Swaps in a minibinder against the bacterial ribonuclease P protein component

Target sequence: MASPSDRRGRPFVSLRRGFDDVYRRGRRRRVGGVTGIVLEEAGEGPPRVGVVAGRRVGNAVRRNRAKRRLREAVARVPLVPGTTYVLVAAPEVVDAPFDRLVAWVRGAVGLEEQEA

Starting binder sequence: QSRMEIALRKMEEALRQGDGEEFQRVLKEELGIDLSEEDLGMEDLRTLYQILKDHHERVRRRAAQ

Structure prediction before any mutation:
Amino acid sequence: MASPSDRRGRPFVSLRRGFDDVYRRGRRRRVGGVTGIVLEEAGEGPPRVGVVAGRRVGNAVRRNRAKRRLREAVARVPLVPGTTYVLVAAPEVVDAPFDRLVAWVRGAVGLEEQEA
Amino acid sequence: QSRMEIALRKMEEALRQGDGEEFQRVLKEELGIDLSEEDLGMEDLRTLYQILKDHHERVRRRAAQ
Repeated sequence: MASPSDRRGRPFVSLRRGFDDVYRRGRRRRVGGVTGIVLEEAGEGPPRVGVVAGRRVGNAVRRNRAKRRLREAVARVPLVPGTTYVLVAAPEVVDAPFDRLVAWVRGAVGLEEQEA
Repeated sequence: QSRMEIALRKMEEALRQGDGEEFQRVLKEELGIDLSEEDLGMEDLRTLYQILKDHHERVRRRAAQ
């Protein structure tokens, strides 16, 4: 148990550093009304952001408002080139003060440096 | 082939079948991403699928260069 979960010739060996690093580091983090998922990969180019809003947010109008507000907030947040981010809105995103929304997004995308 | 490619294929099939539960299972079990508490509907799952697929395709194209 205290040893690595696997031994020599056993089912687990750390082989896929890049991909496994993303999943081992718990790249899912919620801050306030925003959940962030970070898909890190070697590369260049602009960061990419996708937004989704669950059914708890409400009808199509409220869900579209939440998505638009997230996109506006994320434009204020420094993002890592080559990295893909998925942001998931909780209901609070629809009407939260904009500065608070930006703070939530900033926290949700900074998971690789968090050790709270 | 790769773990991501396998997951994408399973998620695509789940979308074709309208099976959001299977999609979420694959997302959690194969990619370690648990979004079950977010109560995502099929349109959100399709959006997520496209994001993951585009990310993977970008990774593949870069690896081929």

All structures and effects described here come from computation, and none was measured by experiment.

1. The starting binder is the first template, and this mutant carries L40A and L48H. Leu40, in a binder loop, grazes the target from Val52 to Arg55 and at Val88, while Leu48, in the binder's third helix, rests against target Val86. Is the predicted effect on affinity positive, negative, or null? Result: Strongly negative. The mutant cannot be placed on the target with confidence, so its contacts are unknown. Shortening one leucine and making the other polar probably weakens the fit to the target's valines, though the two effects cannot be separated here.

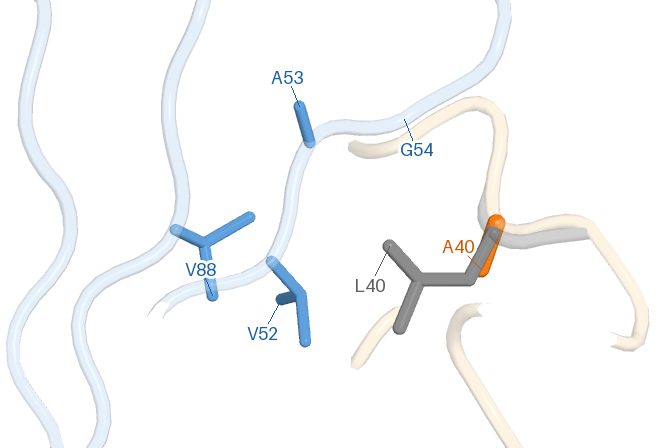
L40A, laid onto the template's pose near target Val52, Ala53, Gly54 and Val88, with the old side chain gray, the new one orange and target residues blue. Only one of the repeated predictions is pictured each time, with dashes for its possible hydrogen bonds; the text goes by what most predictions agree on, which may be fewer bonds.

2. The swaps E43Y and L52I both lie in the third helix, where Glu43 forms a salt bridge with target Arg63 and Leu52 lies against target Leu39. Is the modelled interaction likely to be reinforced? Result: No, likely undermined. Tyr43 gives up the salt bridge and leans on target Arg55, and Ile52 only brushes Leu39. The binder's Asp44 and Arg62 gain polar contacts, but its Glu38 loses hold of target Thr35 and Val88, and its Asp39 loses a backbone hydrogen bond with Arg55. These losses may outweigh the gains, and either swap could be responsible.

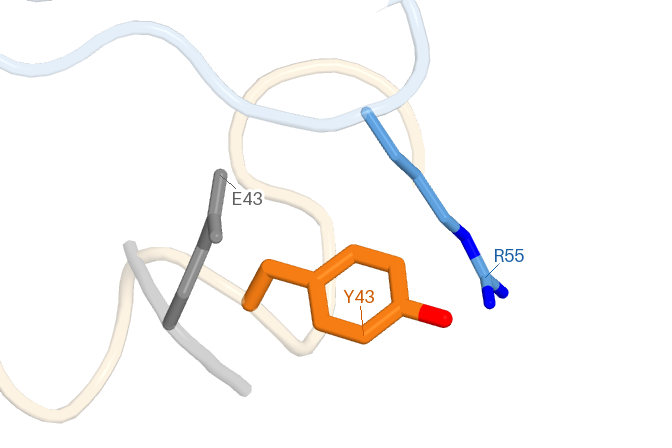
E43Y beside target Arg55, with the earlier binder laid onto the mutant's pose.

3. In the same helix, Asp44 touches target Val52, hydrogen-bonds to the backbone of Ala53 and pairs with Lys67, while Ile51 sits on target Gly50 and Val86. With D44Q and I51L, would the binder be expected to hold the target more firmly? Result: No, about as firmly as before, and the template stays. Gln44 touches Val52 and Gly54 without either polar bond, and Leu51 keeps the isoleucine's partners. The pose shifts, costing the binder's Glu38 its bond to Thr35 and its Thr47 the contact with Val52. The contacts do not explain why so much loss is tolerated.

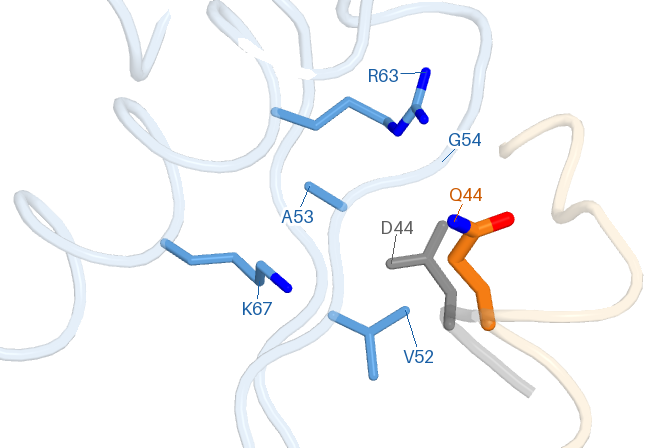
D44Q with target Val52, Ala53, Gly54, Arg63 and Lys67.

4. The single swap L48K replaces the binder leucine that rests on target Val86. Is it true that predicted binding would be unaffected? Result: No, it would drop sharply. No reliable pose emerges. Lysine brings a charge to a hydrophobic patch on the target's strands, where shedding water is likely to be costly. Together with the histidine in mutant 1, this suggests that position 48 needs a nonpolar side chain.

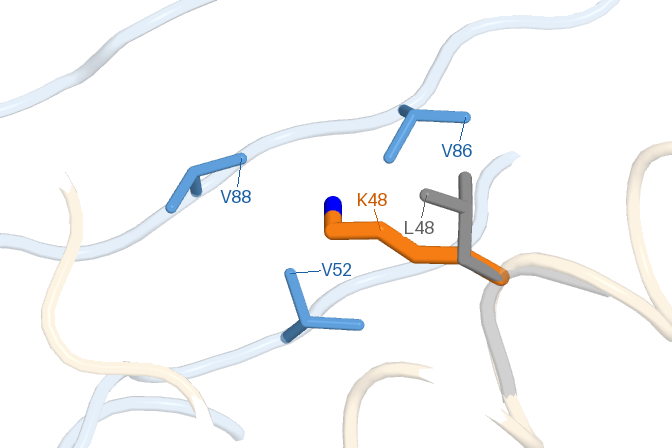
L48K, laid onto the template's pose near target Val52, Val86 and Val88.

5. L40H changes only the loop leucine that lightly touches target Val52 to Arg55 and Val88. Is the computed effect on affinity positive, negative, or null? Result: Negative, by a wide margin. His40 settles against target Gly54, the pose moves, and the binder's Glu38 parts from Val88. A flat, polar ring seems a poor substitute for leucine here, so even a residue with faint contacts may help to seat a loop.

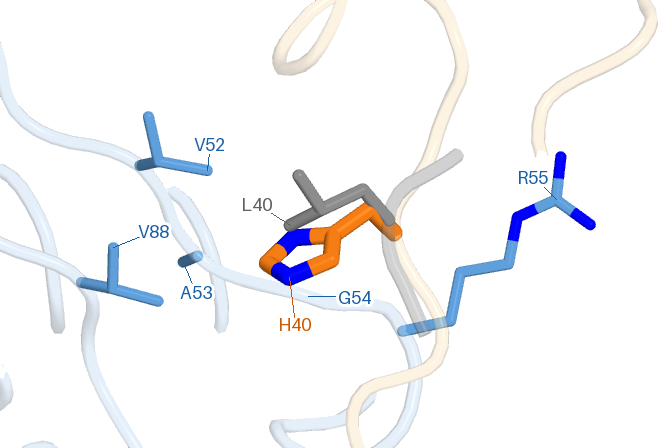
L40H with target Val52, Ala53, Gly54, Arg55 and Val88.

6. His56, in the binder's third helix, has no lasting contact with the target. Is the predicted interaction likely to be reinforced by H56N? Result: Yes, likely reinforced, and this mutant becomes the template. Asn56 makes no lasting contact either, so the interface offers no explanation. An indirect effect on the binder's own helix is possible.

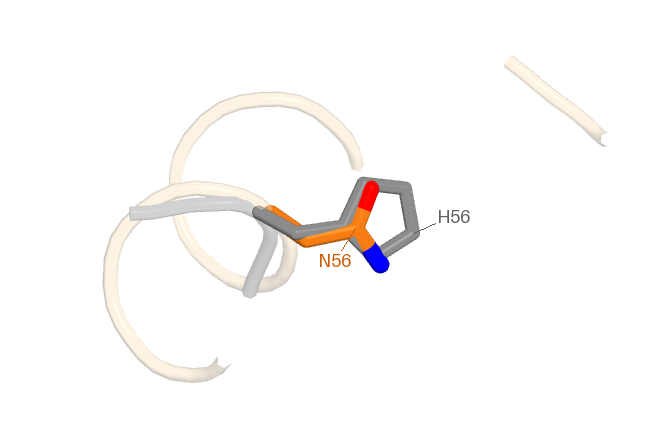
H56N, with no target residue close enough to be drawn.

7. L40E puts an acid in place of the binder leucine that skims target Val52 to Arg55 and Val88. Would this mutant be expected to hold the target more firmly? Result: No, far less firmly. Its position on the target becomes uncertain. Although Arg55 is nearby, the other neighbours are nonpolar, and a carboxylate among them probably loses its water without finding a good partner.

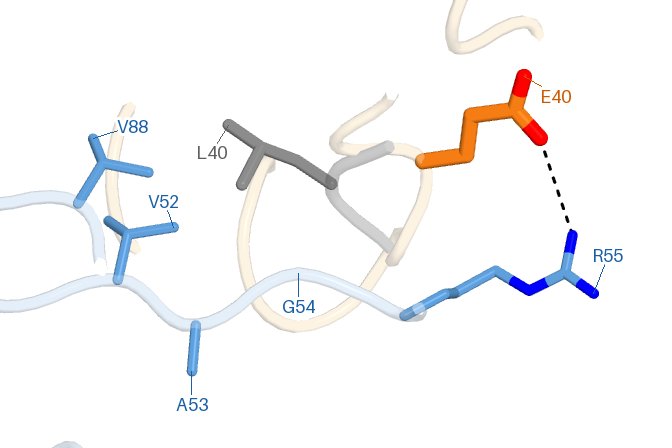
L40E with target Val52, Ala53, Gly54, Arg55 and Val88.

8. Leu35, in the binder's loop, nestles against target Ile37 and Val88. Is it true that L35F would leave modelled binding unaffected? Result: No, binding would drop. Phe35 keeps both partners and also reaches Val86. Elsewhere, the binder's Met4 meets target Phe19 and Tyr23, its Arg3 comes close to the like charge of target Arg24, and its Arg62 leaves target Ala42. The larger ring may nudge the binder into a less comfortable fit, which shows that added contacts need not help.

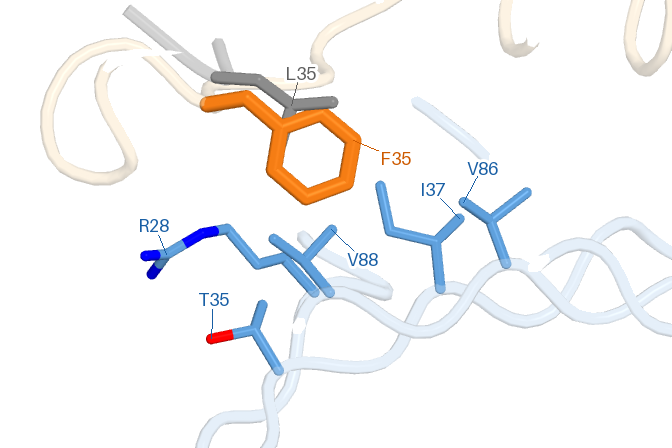
L35F with target Arg28, Thr35, Ile37, Val86 and Val88.

9. E37D shortens an acidic residue in the binder's loop that makes a backbone hydrogen bond with target Arg56. Is the predicted effect on affinity positive, negative, or null? Result: Null, and the swap is not kept. Asp37 retains that bond, and both it and the binder's Glu38 form salt bridges with target Arg28, while binder Arg62 loses touch with Ala42. The new charge pairs may be worth little because water competes for them.

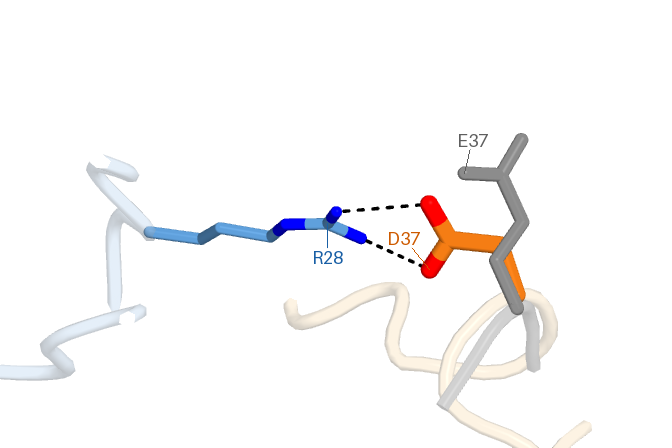
E37D beside target Arg28.

10. This mutant combines E30Y and L40I. Glu30, in the binder's second helix, has no regular target partner, and Leu40 makes its glancing contacts around target Val52 to Arg55 and Val88. Is the computed interaction likely to be reinforced? Result: Yes, likely reinforced, and both swaps join H56N in the template. Tyr30 finds no regular partner either, while Ile40 fits against Val88. Isoleucine keeps the nonpolar bulk that alanine, histidine and glutamate lack, and its branching may suit this spot. Neither swap is tried alone, however, so the credit cannot be assigned.

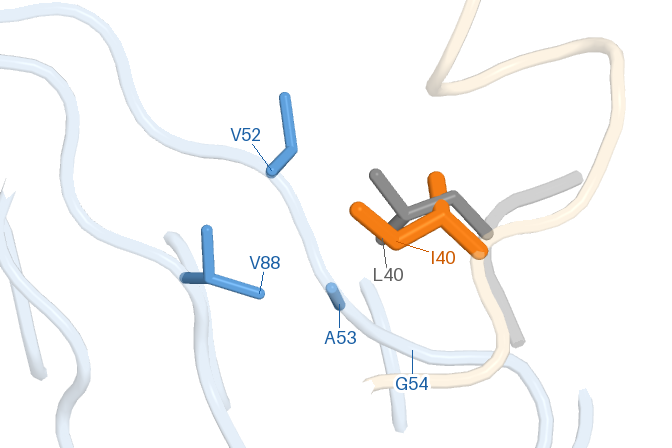
L40I with target Val52, Ala53, Gly54 and Val88.

11. In the current template, the loop residue Glu38 pairs with target Arg30, hydrogen-bonds to Thr35 and lies against Val88. With E38I, would the binder be expected to hold the target more firmly? Result: Yes, more firmly, and E38I is carried forward. Ile38 keeps only the Val88 contact, while the binder's neighbouring Glu37 takes over the salt bridge with Arg30. The likely advantage is that a fully nonpolar side chain now covers the valine and the arginine still has a partner.

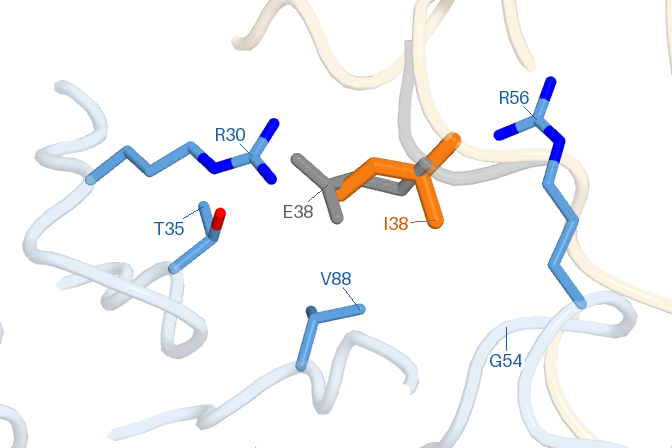
E38I with target Arg30, Thr35, Gly54, Arg56 and Val88.

12. L35F is now made in the updated template, where the binder's Leu35 rests on target Ile37 alone. Is it true that predicted binding would be unaffected? Result: No, it would fall steeply. Phe35 touches Ile37 and Val88, and the binder shifts on the target. Phenylalanine does worse than leucine in both templates, which suggests that the ring is too bulky or too rigid for this space.

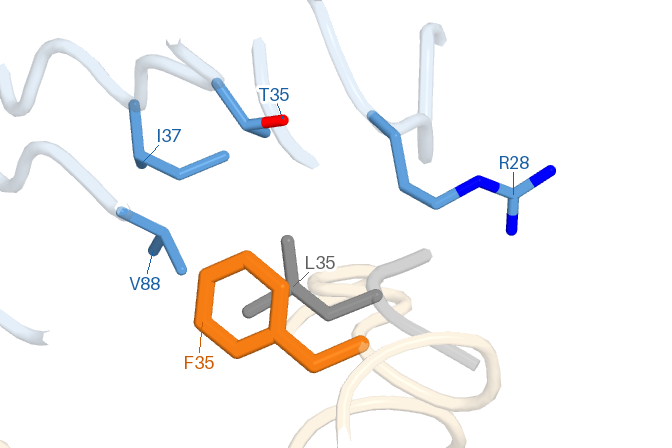
L35F with target Arg28, Thr35, Ile37 and Val88.

13. The swaps are L31F and G41E. Leu31, in the binder's second helix, has no consistent target contact in this template, and Gly41, in the loop, just grazes target Arg55. Is the modelled effect on affinity positive, negative, or null? Result: Strongly negative. Phe31 reaches target Tyr23, and Glu41 lies along Arg55 and Arg63 without forming a salt bridge. The pose changes and the binder's Glu37 separates from Arg30. The loop may need glycine's flexibility, or the ring may displace the binder, and this mutant cannot tell these possibilities apart.

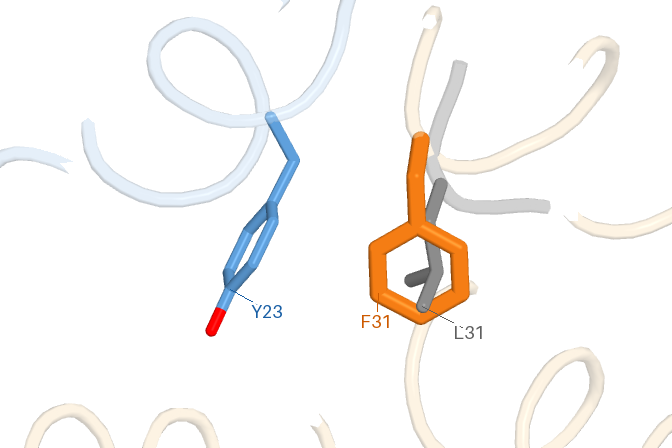
L31F beside target Tyr23.

14. I40D and I51L are made together. The binder's Ile40 now lightly touches target Ala53 to Arg55 and Val88, and its Ile51 sits on Gly50 and Val86. Is the predicted interaction likely to be reinforced? Result: No, likely undermined severely. Asp40 has no stable contact, and Leu51 moves to target Arg48, Val49 and Thr84 as the binder slides. New contacts form elsewhere, but the binder's Asp34, Leu35 and Glu37 lose target Arg28, Ile37 and Arg30, respectively. Asp40 is the likelier cause, since glutamate there is also harmful and I51L is tolerated alongside D44Q in mutant 3.

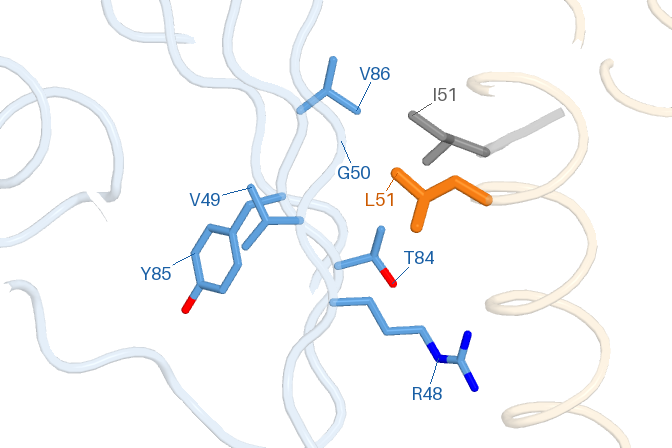
I51L with target Arg48, Val49, Gly50, Thr84, Tyr85 and Val86.

15. E37Q removes the charge from the binder glutamate that pairs with target Arg30. Would this mutant be expected to hold the target more firmly? Result: No, about as firmly as before, so Glu37 stays. Gln37 loses the salt bridge and only brushes target Arg56. As in mutant 9, a charge pair here seems to count for little, which suggests that the gain from E38I owes more to position 38 itself.

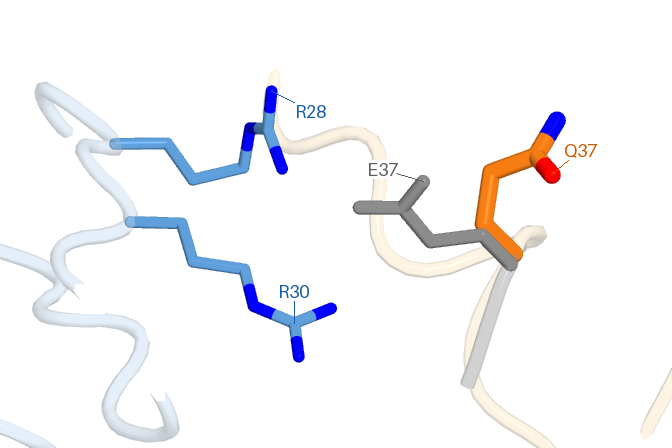
E37Q with target Arg28 and Arg30.

16. This mutant carries L31I and R62K. The binder's Leu31 lacks a steady partner, and its Arg62, near the end of the third helix, lies against target Gly43. Is it true that computed binding would be unaffected? Result: Yes, essentially unaffected, and the template is retained. Ile31 skims target Tyr23, and Lys62 touches Ala42 as well as Gly43. Both swaps preserve the side chain's character at the rim of the interface, which probably explains the tolerance.

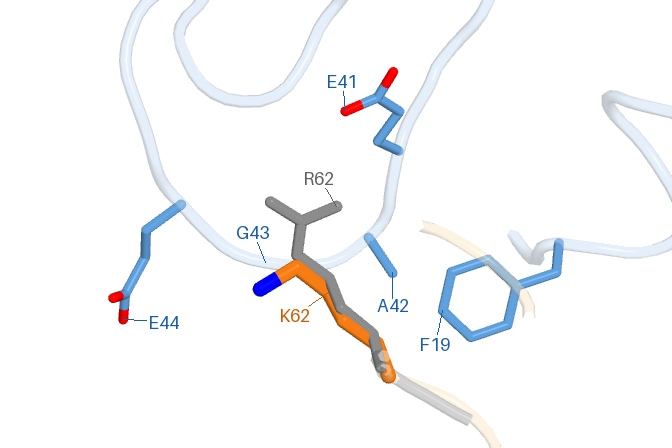
R62K with target Phe19, Glu41, Ala42, Gly43 and Glu44.

The best design overall is mutant 11, which carries E30Y, E38I, L40I and H56N. It is predicted to bind far better than the starting binder, and its interface is modelled with confidence.

Final binder sequence: QSRMEIALRKMEEALRQGDGEEFQRVLKEYLGIDLSEIDIGMEDLRTLYQILKDHNERVRRRAAQ

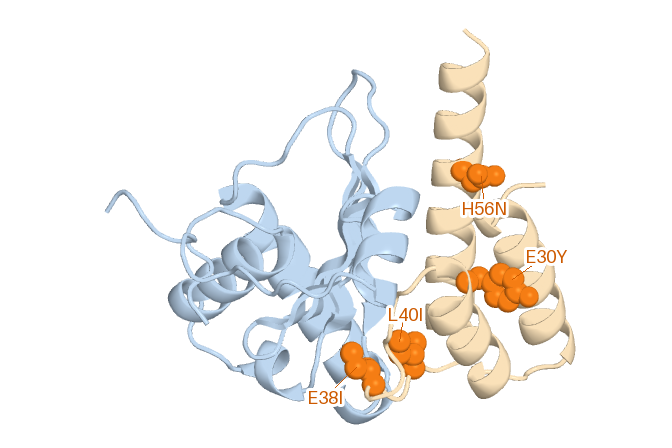
The whole final complex, with the target pale blue, the binder pale orange and the side chains that differ from the start shown as orange spheres.

The predictions favor a binder that covers the target's hydrophobic strands with aliphatic side chains. In the loop, Ile33 and Leu35 meet target Ile37, and Ile38 covers Val88, with isoleucine or leucine close by at position 40. In the third helix, Thr47 meets target Val52, Leu48 and Ile51 cover Val86, and Leu52 meets Leu39.

Polar contacts surround this patch. The binder's Asp34, Glu37, Asp39 and Asp44 engage target Arg28, Arg30, Arg55 and Lys67, respectively, and its His55 and Arg58 bond to target Glu41. The charges at positions 37 and 44 appear dispensable, while the other pairings are not directly tested. Asn56 is favored for reasons the contacts do not reveal, and Tyr30 is supported only in combination with Ile40.

The predictions argue against polar or charged side chains at binder positions 40 and 48, against phenylalanine at 35, and against the pairs L31F with G41E and E43Y with L52I. Although this target is rich in arginine, the models favor a close nonpolar fit over extra acids or extra bulk.